The binder covers a surface of bacterial shikimate kinase that runs from a helical patch of nonpolar side chains, edged with charged ones, to a loop and helix bearing arginines and leucines.

Target sequence: MKNVVLVGFMGTGKTTVGAALSEALGMTQIDLDEEIVRREGKSIPALFAEQGEPYFRDAESKYLADLLEHGPCILTTGGGVVLRPQNVEVMVQKGLVVALSASEEELIKRLENDTGRPLLAGGVAQRVRTLLAERAGAYDFAPIQIDTTGKSLTAIVEEIKGLLVENETGGED

The starting design is a 75-residue minibinder with three helices: QPLPELSKEEEKIFRNLVRAVKKRAKKKYGSDEIVNDPDARKIIKEMAKAMAKQGKEGPEAIEKMVDAFFDLLAR

Folding the sequences together gives this model.
């Protein structure tokens, strides 16, 4: 079984889908950000503050490559991991990449509901719009594209499972 | 308002970070409401503590940390 790499914008359900896939496939789920924190012994904000962004990005690349070399796992990633071409290359070479997406309207609803905080509709909506524009096309490289809008978790997991079978020989042949 | 989990130095840096984040968020998103988000405030507190530990508190250090904050938000 190859590694499965979940990429996508915030609020697309990477962690939830990853957990369900882990159960359905019997594969260990690892979150790259949590692994960075564990291996570095400090939070990501502290890493940026104490070591700088270039250090964090280098650690991110190093641990990504290491985790994918020593799989198989289901790897959930931060939304910015795809911005380095070397990371994209490693993910495609060593795993089957699944990009999760959702409509702008759905992402806004999920973020507003997920927090339980007072309505910040103007602020949340504009944040989502701005960040989606900044990330346009960033996930297009993934061979498996899953629009999660309006789909149950079960439907999403079954869709991914079917596509993993189709793509299990990707890059090895 | 007092922030009992922060020292006086950390609190000063935190307040300067919040002010700078507000200004940039207003320009970037048309709203500074992000500074009211509990998760965002937690990140800013961690950044303030780290800056204080390194003795960094000048305007240039603040702006560099604000850059990092928005990079983290975009993750």
């Amino acid at each position: 079984m190859k590694n499965v790499v979940l990429v996508g914008f915030m609020g697309t359900g990477k962690t939830t889908v990853g957990a369900a896939l882990s159960e359905a496939l019997g594969m260990t789920q690892i979150d790259l950000d949590e692994e960075i924190v564990r291996r570095e012994g400090k939070s990501i904000p502290a890493l940026f503050a104490e070591q700088g962004e270039p250090y964090f990005r280098d650690a991110e690349s190093k641990y990504l490559a290491d985790l994918l070399e020593h799989g198989p796992c289901i790897l959930t990633t931060g939304g910015g991991v795809v911005l380095r071409p070397q990371n994209v290359e490693v993910m495609v070479q060593k795993g089957l990449v699944v990009a999760l997406s959702a409509s702008e309207e759905e992402l806004i609803k999920r973020l507003e509901n997920d927090t339980g905080r007072p309505l910040l509709a103007g602020g949340v909506a504009q944040r989502v719009r701005t960040l989606l524009a900044e990330r346009a096309g960033a996930y297009d490289f993934a061979p498996i594209q899953i629009d999660t809008t309006g789909k149950s978790l079960t439907a999403i997991v079954e869709e991914i499972k079917g596509l993993l079978v189709e793509n299990e020989t990707g890059g090895e042949d | 308002q007092p922030l009992p989990e922060l020292s006086k130095e950390e609190e000063k840096i935190f307040r300067n970070l919040v002010r700078a984040v507000k200004k940039r968020a207003k320009k970037k998103y048309g709203s500074d409401e992000i500074v009211n988000d509990p998760d965002a405030r937690k990140i800013i507190k961690e950044m303030a503590k780290a800056m204080a530990k390194q003795g960094k508190e000048g305007p240039e250090a603040i702006e560099k940390m604000v850059d990092a904050f928005f990079d983290l938000l975009a993750r």

All structures and binding effects here are computed, not observed. Each design makes one or more swaps in the current lead, the best binder so far.

Problem: Would Lys28→Tyr disrupt binding to the target?

Solution: No, predicted binding looks undisturbed. In the binder's first helix, Lys28 rests against target Thr130 and forms a salt bridge with Glu134. Tyrosine loses that charge pair and only grazes target Gln126 and Thr130, which suggests the bridge is dispensable. The starting design remains the current lead.

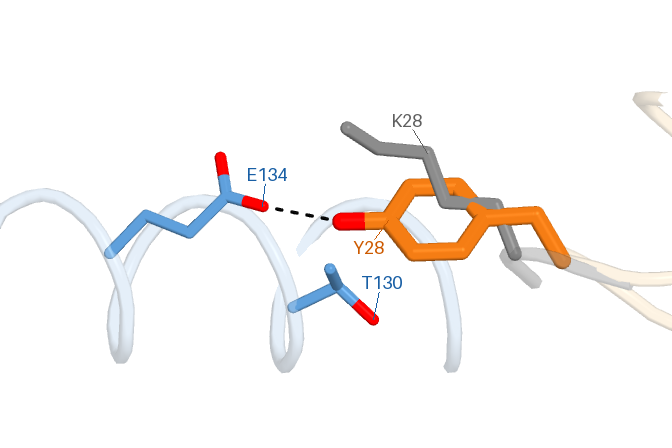
Lys28→Tyr beside target Thr130 and Glu134, with the old side chain gray, the new one orange and target residues blue. These views use one predicted model apiece and draw its polar contacts as dashes; only those that persist from model to model count as bonds in the text.

Problem: Would you expect Ala50→Gly to help this binder engage the target?

Solution: Yes, it is predicted to help greatly. Ala50, in the second helix, skims target Ala46, Ala49 and Glu50, and glycine skims just the last two. Binder Met65 gains contact with target Phe48, while hydrogen bonds elsewhere disappear. These changes do not readily explain so large a gain. The current lead now carries Gly50.

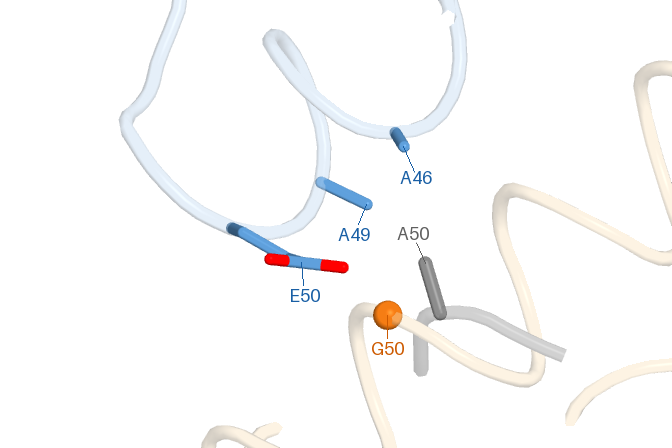
Ala50→Gly beside target Ala46, Ala49 and Glu50.

Problem: I would appreciate your view: does Glu33→Ile + Ile34→Leu + Lys53→Phe make the binder stick better?

Solution: No, modelled binding is far worse. Binder loop positions 33 and 34 have only glancing contacts to begin with, and Leu34 keeps no steady one. In the second helix, phenylalanine cannot keep Lys53's salt bridge to target Glu50. That loss is a plausible cause, though no swap is tested alone here.

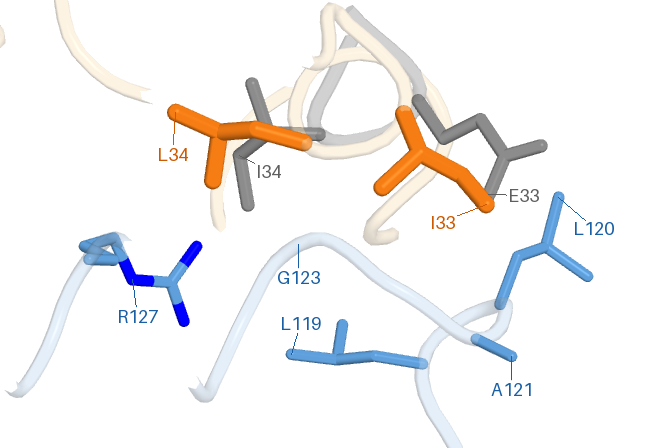
Glu33→Ile + Ile34→Leu near target Leu119, Leu120, Ala121 and Arg127.

Problem: True or false: Gly50→Leu + Met65→Lys + Leu72→Gln strengthens binding.

Solution: False; predicted binding gets weaker. Leu50 settles against target Ala49 and Glu50, but in the third helix Lys65 gives up methionine's packing on target Phe48 and Ala49, and Gln72 loses target Ile44. Polar side chains probably cover this nonpolar patch poorly.

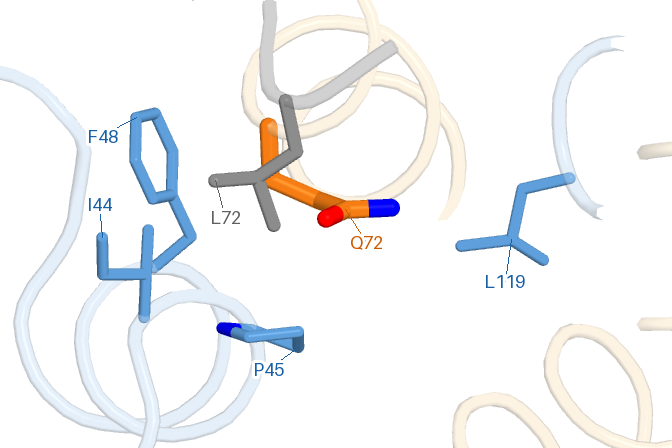
Leu72→Gln beside target Ile44, Pro45 and Phe48.

Problem: Would the Glu46→Ser variant hurt the binder's grip?

Solution: Yes, the computed grip weakens sharply. Glu46, in the second helix, makes a hydrogen bond to target Ser43. Serine merely brushes that residue and its neighbours, and is probably too short to keep the bond.

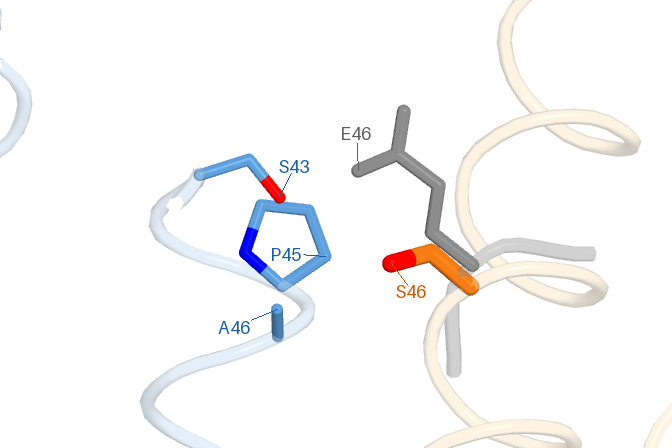
Glu46→Ser beside target Ser43, Pro45 and Ala46.

Problem: Would Asp37→Lys disrupt binding?

Solution: No, modelled binding is about the same. Asp37, in the binder's loop, pairs with target Arg117, whereas the positive lysine finds no steady partner. That salt bridge seems to contribute little, and the current lead keeps Asp37.

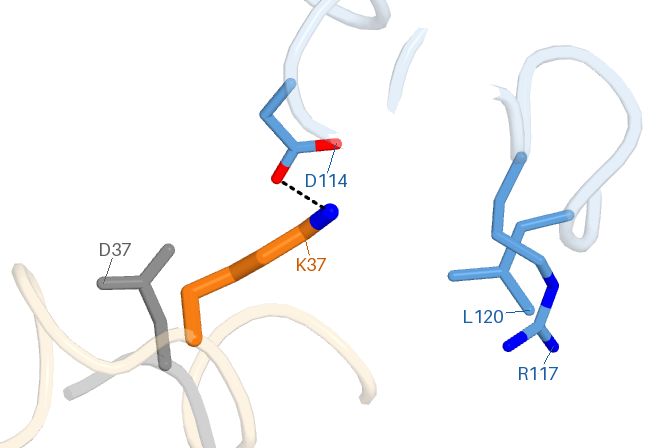
Asp37→Lys near target Asp114, Arg117 and Leu120.

Problem: Would you expect Ile43→Thr to help the binder engage?

Solution: Yes, predicted engagement improves. From the second helix, both side chains lie against target Pro45, so the contacts leave the gain unexplained. Threonine keeps a branched shape while being smaller and more polar, which may suit this spot. Thr43 joins Gly50 in the current lead.

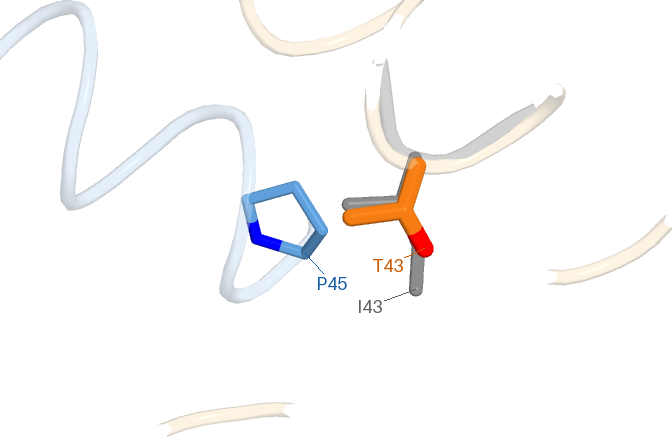
Ile43→Thr beside target Pro45.

Problem: What is your view: does Leu72→Phe make the binder stick better?

Solution: No, it makes predicted binding worse. Leu72 nestles against target Ile44, Pro45 and Phe48. Phenylalanine loses Phe48, and new contacts elsewhere with target Pro118 and Leu119 do not compensate. Both side chains are nonpolar, so shape appears to matter here.

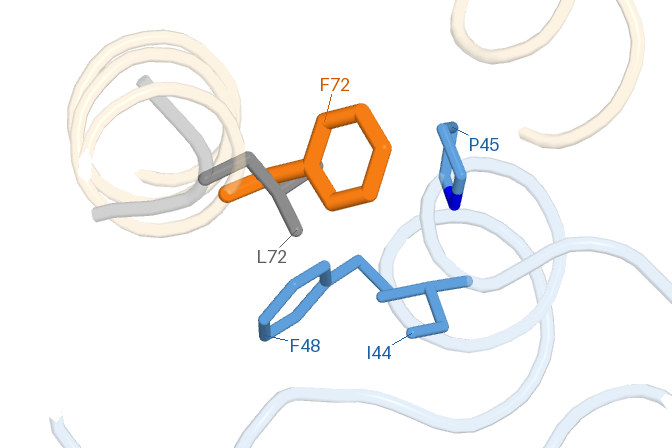
Leu72→Phe beside target Ile44, Pro45 and Phe48.

Problem: True or false: Glu33→Lys + Met65→Phe + Leu72→Tyr strengthens binding.

Solution: False; computed binding gets much weaker. Lys33 loses glutamate's contact with target Leu120. Phe65 keeps target Ala49, and Tyr72 keeps target Ile44 and Pro45, but both let go of Phe48. Rigid rings may fit around it badly, although the three swaps cannot be separated.

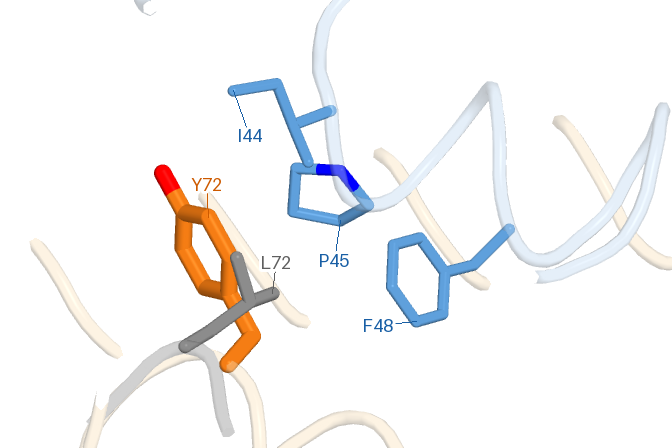
Leu72→Tyr beside target Ile44, Pro45 and Phe48.

Problem: Would the Gly50→Leu variant hurt the binder's grip?

Solution: No, binding is expected to hold steady. Leucine adds packing against target Ala49 and Glu50, while binder Lys28 and Thr43 lose their contacts, perhaps an even trade. Because leucine is tolerated, small size alone cannot explain glycine's advantage over alanine. The current lead keeps Gly50.

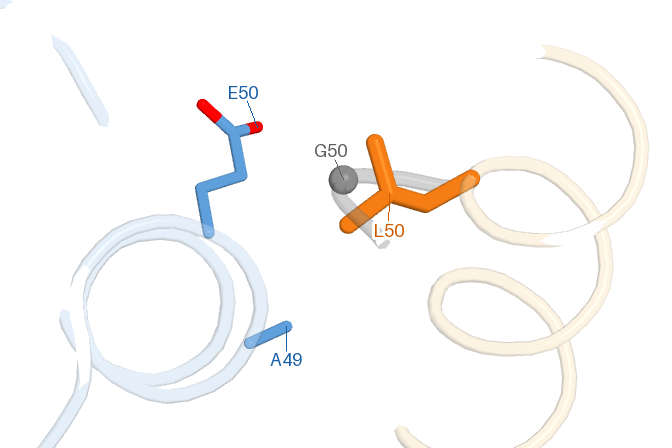
Gly50→Leu beside target Ala49 and Glu50.

Problem: Would Tyr29→Asp + Ser31→Gln + Leu73→Tyr disrupt binding?

Solution: Yes, predicted binding is badly disrupted. Tyr29, in the first helix, spreads across target Gln126, Arg127 and Thr130, while aspartate reaches only Thr130. Gln31 in the loop gains packing on target Gly123 and Gln126, and Tyr73 in the third helix adds a hydrogen bond to target Arg127. Losing the ring at 29 may outweigh these additions, but that swap is not isolated.

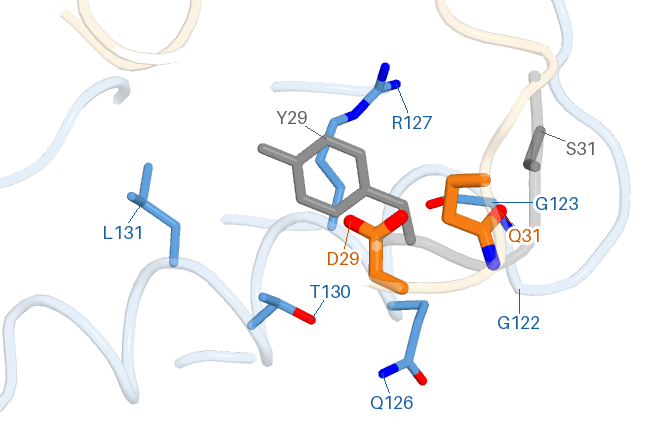
Tyr29→Asp + Ser31→Gln near target Gly123, Gln126, Arg127 and Thr130.

Problem: Would you expect Tyr29→Phe + Glu33→Asp + Asp37→Glu to help engagement?

Solution: Yes, the combination is predicted to help. Without its hydroxyl, the ring at 29 trades target Gln126 for nonpolar Leu131, keeping Arg127 and Thr130. Binder position 33 leaves target Leu120, position 37 leaves target Arg117 and Leu120, and both acids now form salt bridges with target Arg127. Binder Ile34 also leans on that arginine. The credit belongs to the set, and all three swaps enter the current lead.

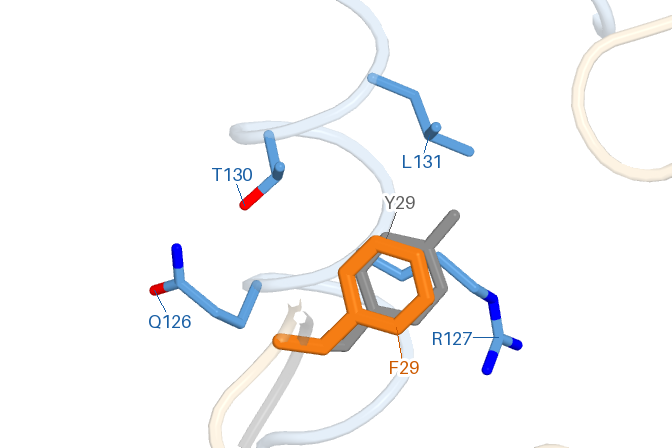
Tyr29→Phe beside target Gln126, Arg127, Thr130 and Leu131.

Problem: I would welcome your opinion: does Ile34→Leu make the binder stick better?

Solution: No, modelled binding stays roughly where it is. Either isomer lies against target Arg127. Binder Asp33 loses its bridge to that arginine at no evident cost, hinting that Glu37's bridge may suffice. The current lead keeps Ile34.

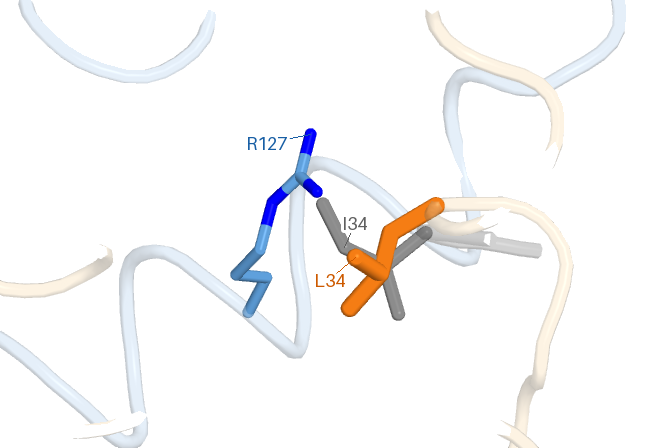
Ile34→Leu beside target Arg127.

Problem: True or false: Lys28→Arg + Leu72→Val + Arg75→His strengthens binding.

Solution: False; predicted binding falls steeply. Arg28 keeps the bridge to target Glu134 but leaves Thr130. The shorter Val72 holds target Phe48 and loses Ile44 and Pro45. At the binder's tail, Arg75's salt bridges to target Asp33 and Glu60 become hydrogen bonds from a mostly neutral histidine. Reduced packing and lost charge pairing could both contribute.

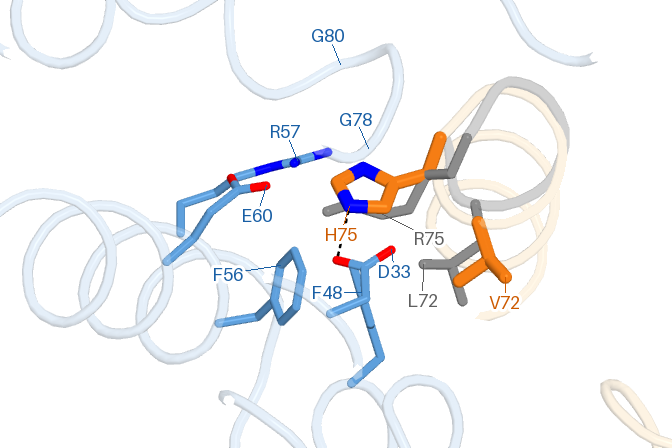
Leu72→Val + Arg75→His near target Asp33, Phe48, Phe56 and Glu60.

Problem: Would the Glu37→Phe + Gly50→Leu + Leu72→Phe variant hurt the binder's grip?

Solution: Yes, the computed grip is far weaker. Phe37 exchanges the salt bridge with target Arg127 for packing on Arg117 and Pro118, and the binder shifts position. Leu50 meets target Ala46 and Phe72 retains leucine's partners, but the first helix loses contacts with target Thr130 and Glu134. Since Leu72→Phe alone is unfavorable, Phe37 need not bear all the blame.

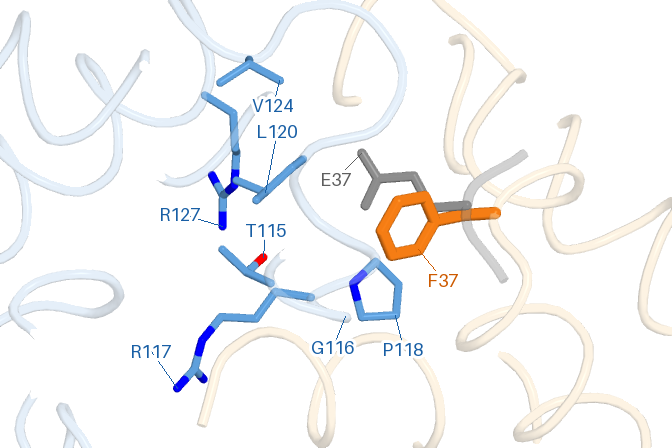
Glu37→Phe near target Arg117, Pro118 and Arg127.

Problem: Would Asp71→Thr disrupt binding?

Solution: No, predicted binding looks unaffected. Asp71, in the third helix, pairs with target Arg57 but also sits near the negative target Glu53. Threonine removes both attraction and repulsion and touches target Phe48, so the effects may cancel. The current lead keeps Asp71.

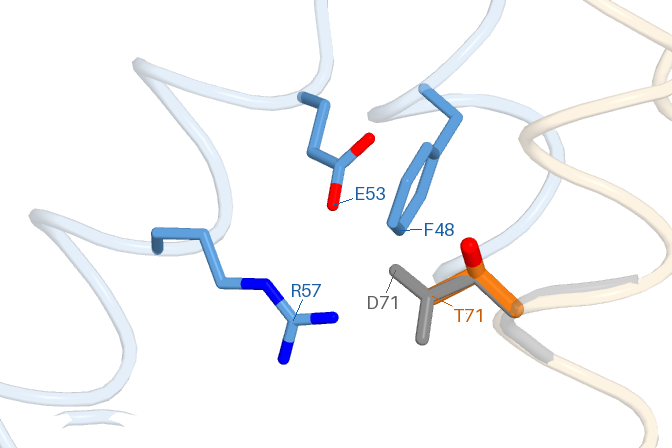
Asp71→Thr beside target Phe48, Glu53 and Arg57.

Problem: Would you expect Gln54→Ala to help the binder engage?

Solution: No, modelled engagement is essentially unchanged. Gln54, in the second helix, rests on target Glu50, which alanine scarcely reaches. That contact appears to matter little, and the current lead stands.

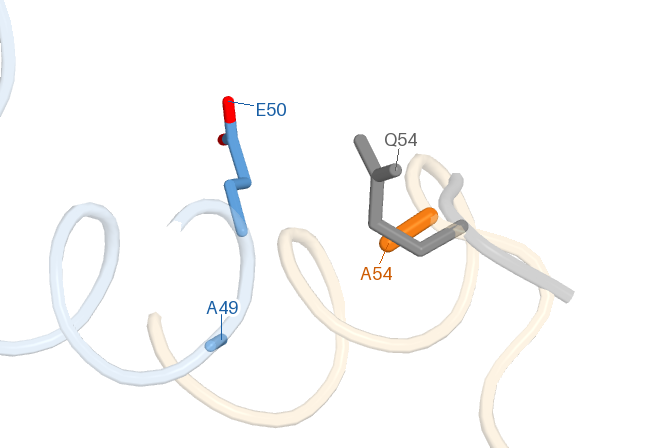
Gln54→Ala beside target Ala49 and Glu50.

The best design overall carries Tyr29→Phe + Glu33→Asp + Asp37→Glu + Ile43→Thr + Ala50→Gly. It is predicted to bind far better than the start, with a confidently modelled interface.

Final sequence: QPLPELSKEEEKIFRNLVRAVKKRAKKKFGSDDIVNEPDARKTIKEMAKGMAKQGKEGPEAIEKMVDAFFDLLAR

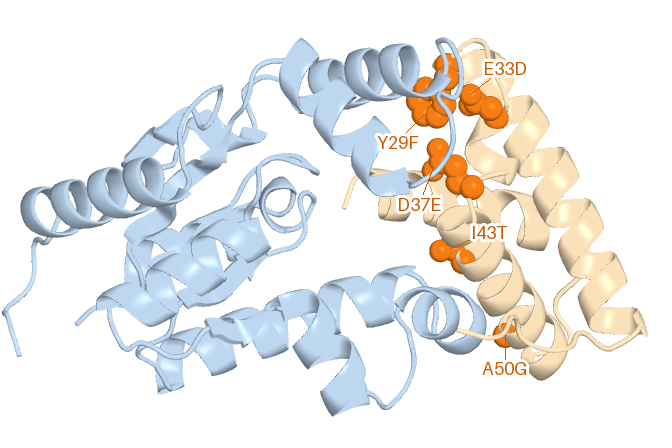
The final complex, with the target pale blue, the binder pale orange and side chains that differ from the start as orange spheres.

What, then, does this target want? Over its Ile44, Pro45, Phe48 and Ala49, the predictions favor nonpolar, nonaromatic side chains: binder Leu72 and Met65. Nearby, they favor binder Glu46 reaching target Ser43, threonine over isoleucine at 43, and glycine over alanine at 50, where leucine is also tolerated.

Around target Arg127, Thr130 and Leu131, they favor binder Phe29 together with Asp33 and Glu37, and accept either isoleucine or leucine at 34. Binder Lys53 and Arg75, which face target acids, look worth keeping, though the evidence comes only from combined swaps. Binder positions 28, 54 and 71 each tolerate the single swap tried.

The predictions argue against shortening binder Glu46 to serine and, less directly, against removing the ring at 29. Most consistently, they argue against replacing binder Leu72: every design with a polar, shorter or aromatic side chain there is expected to bind worse.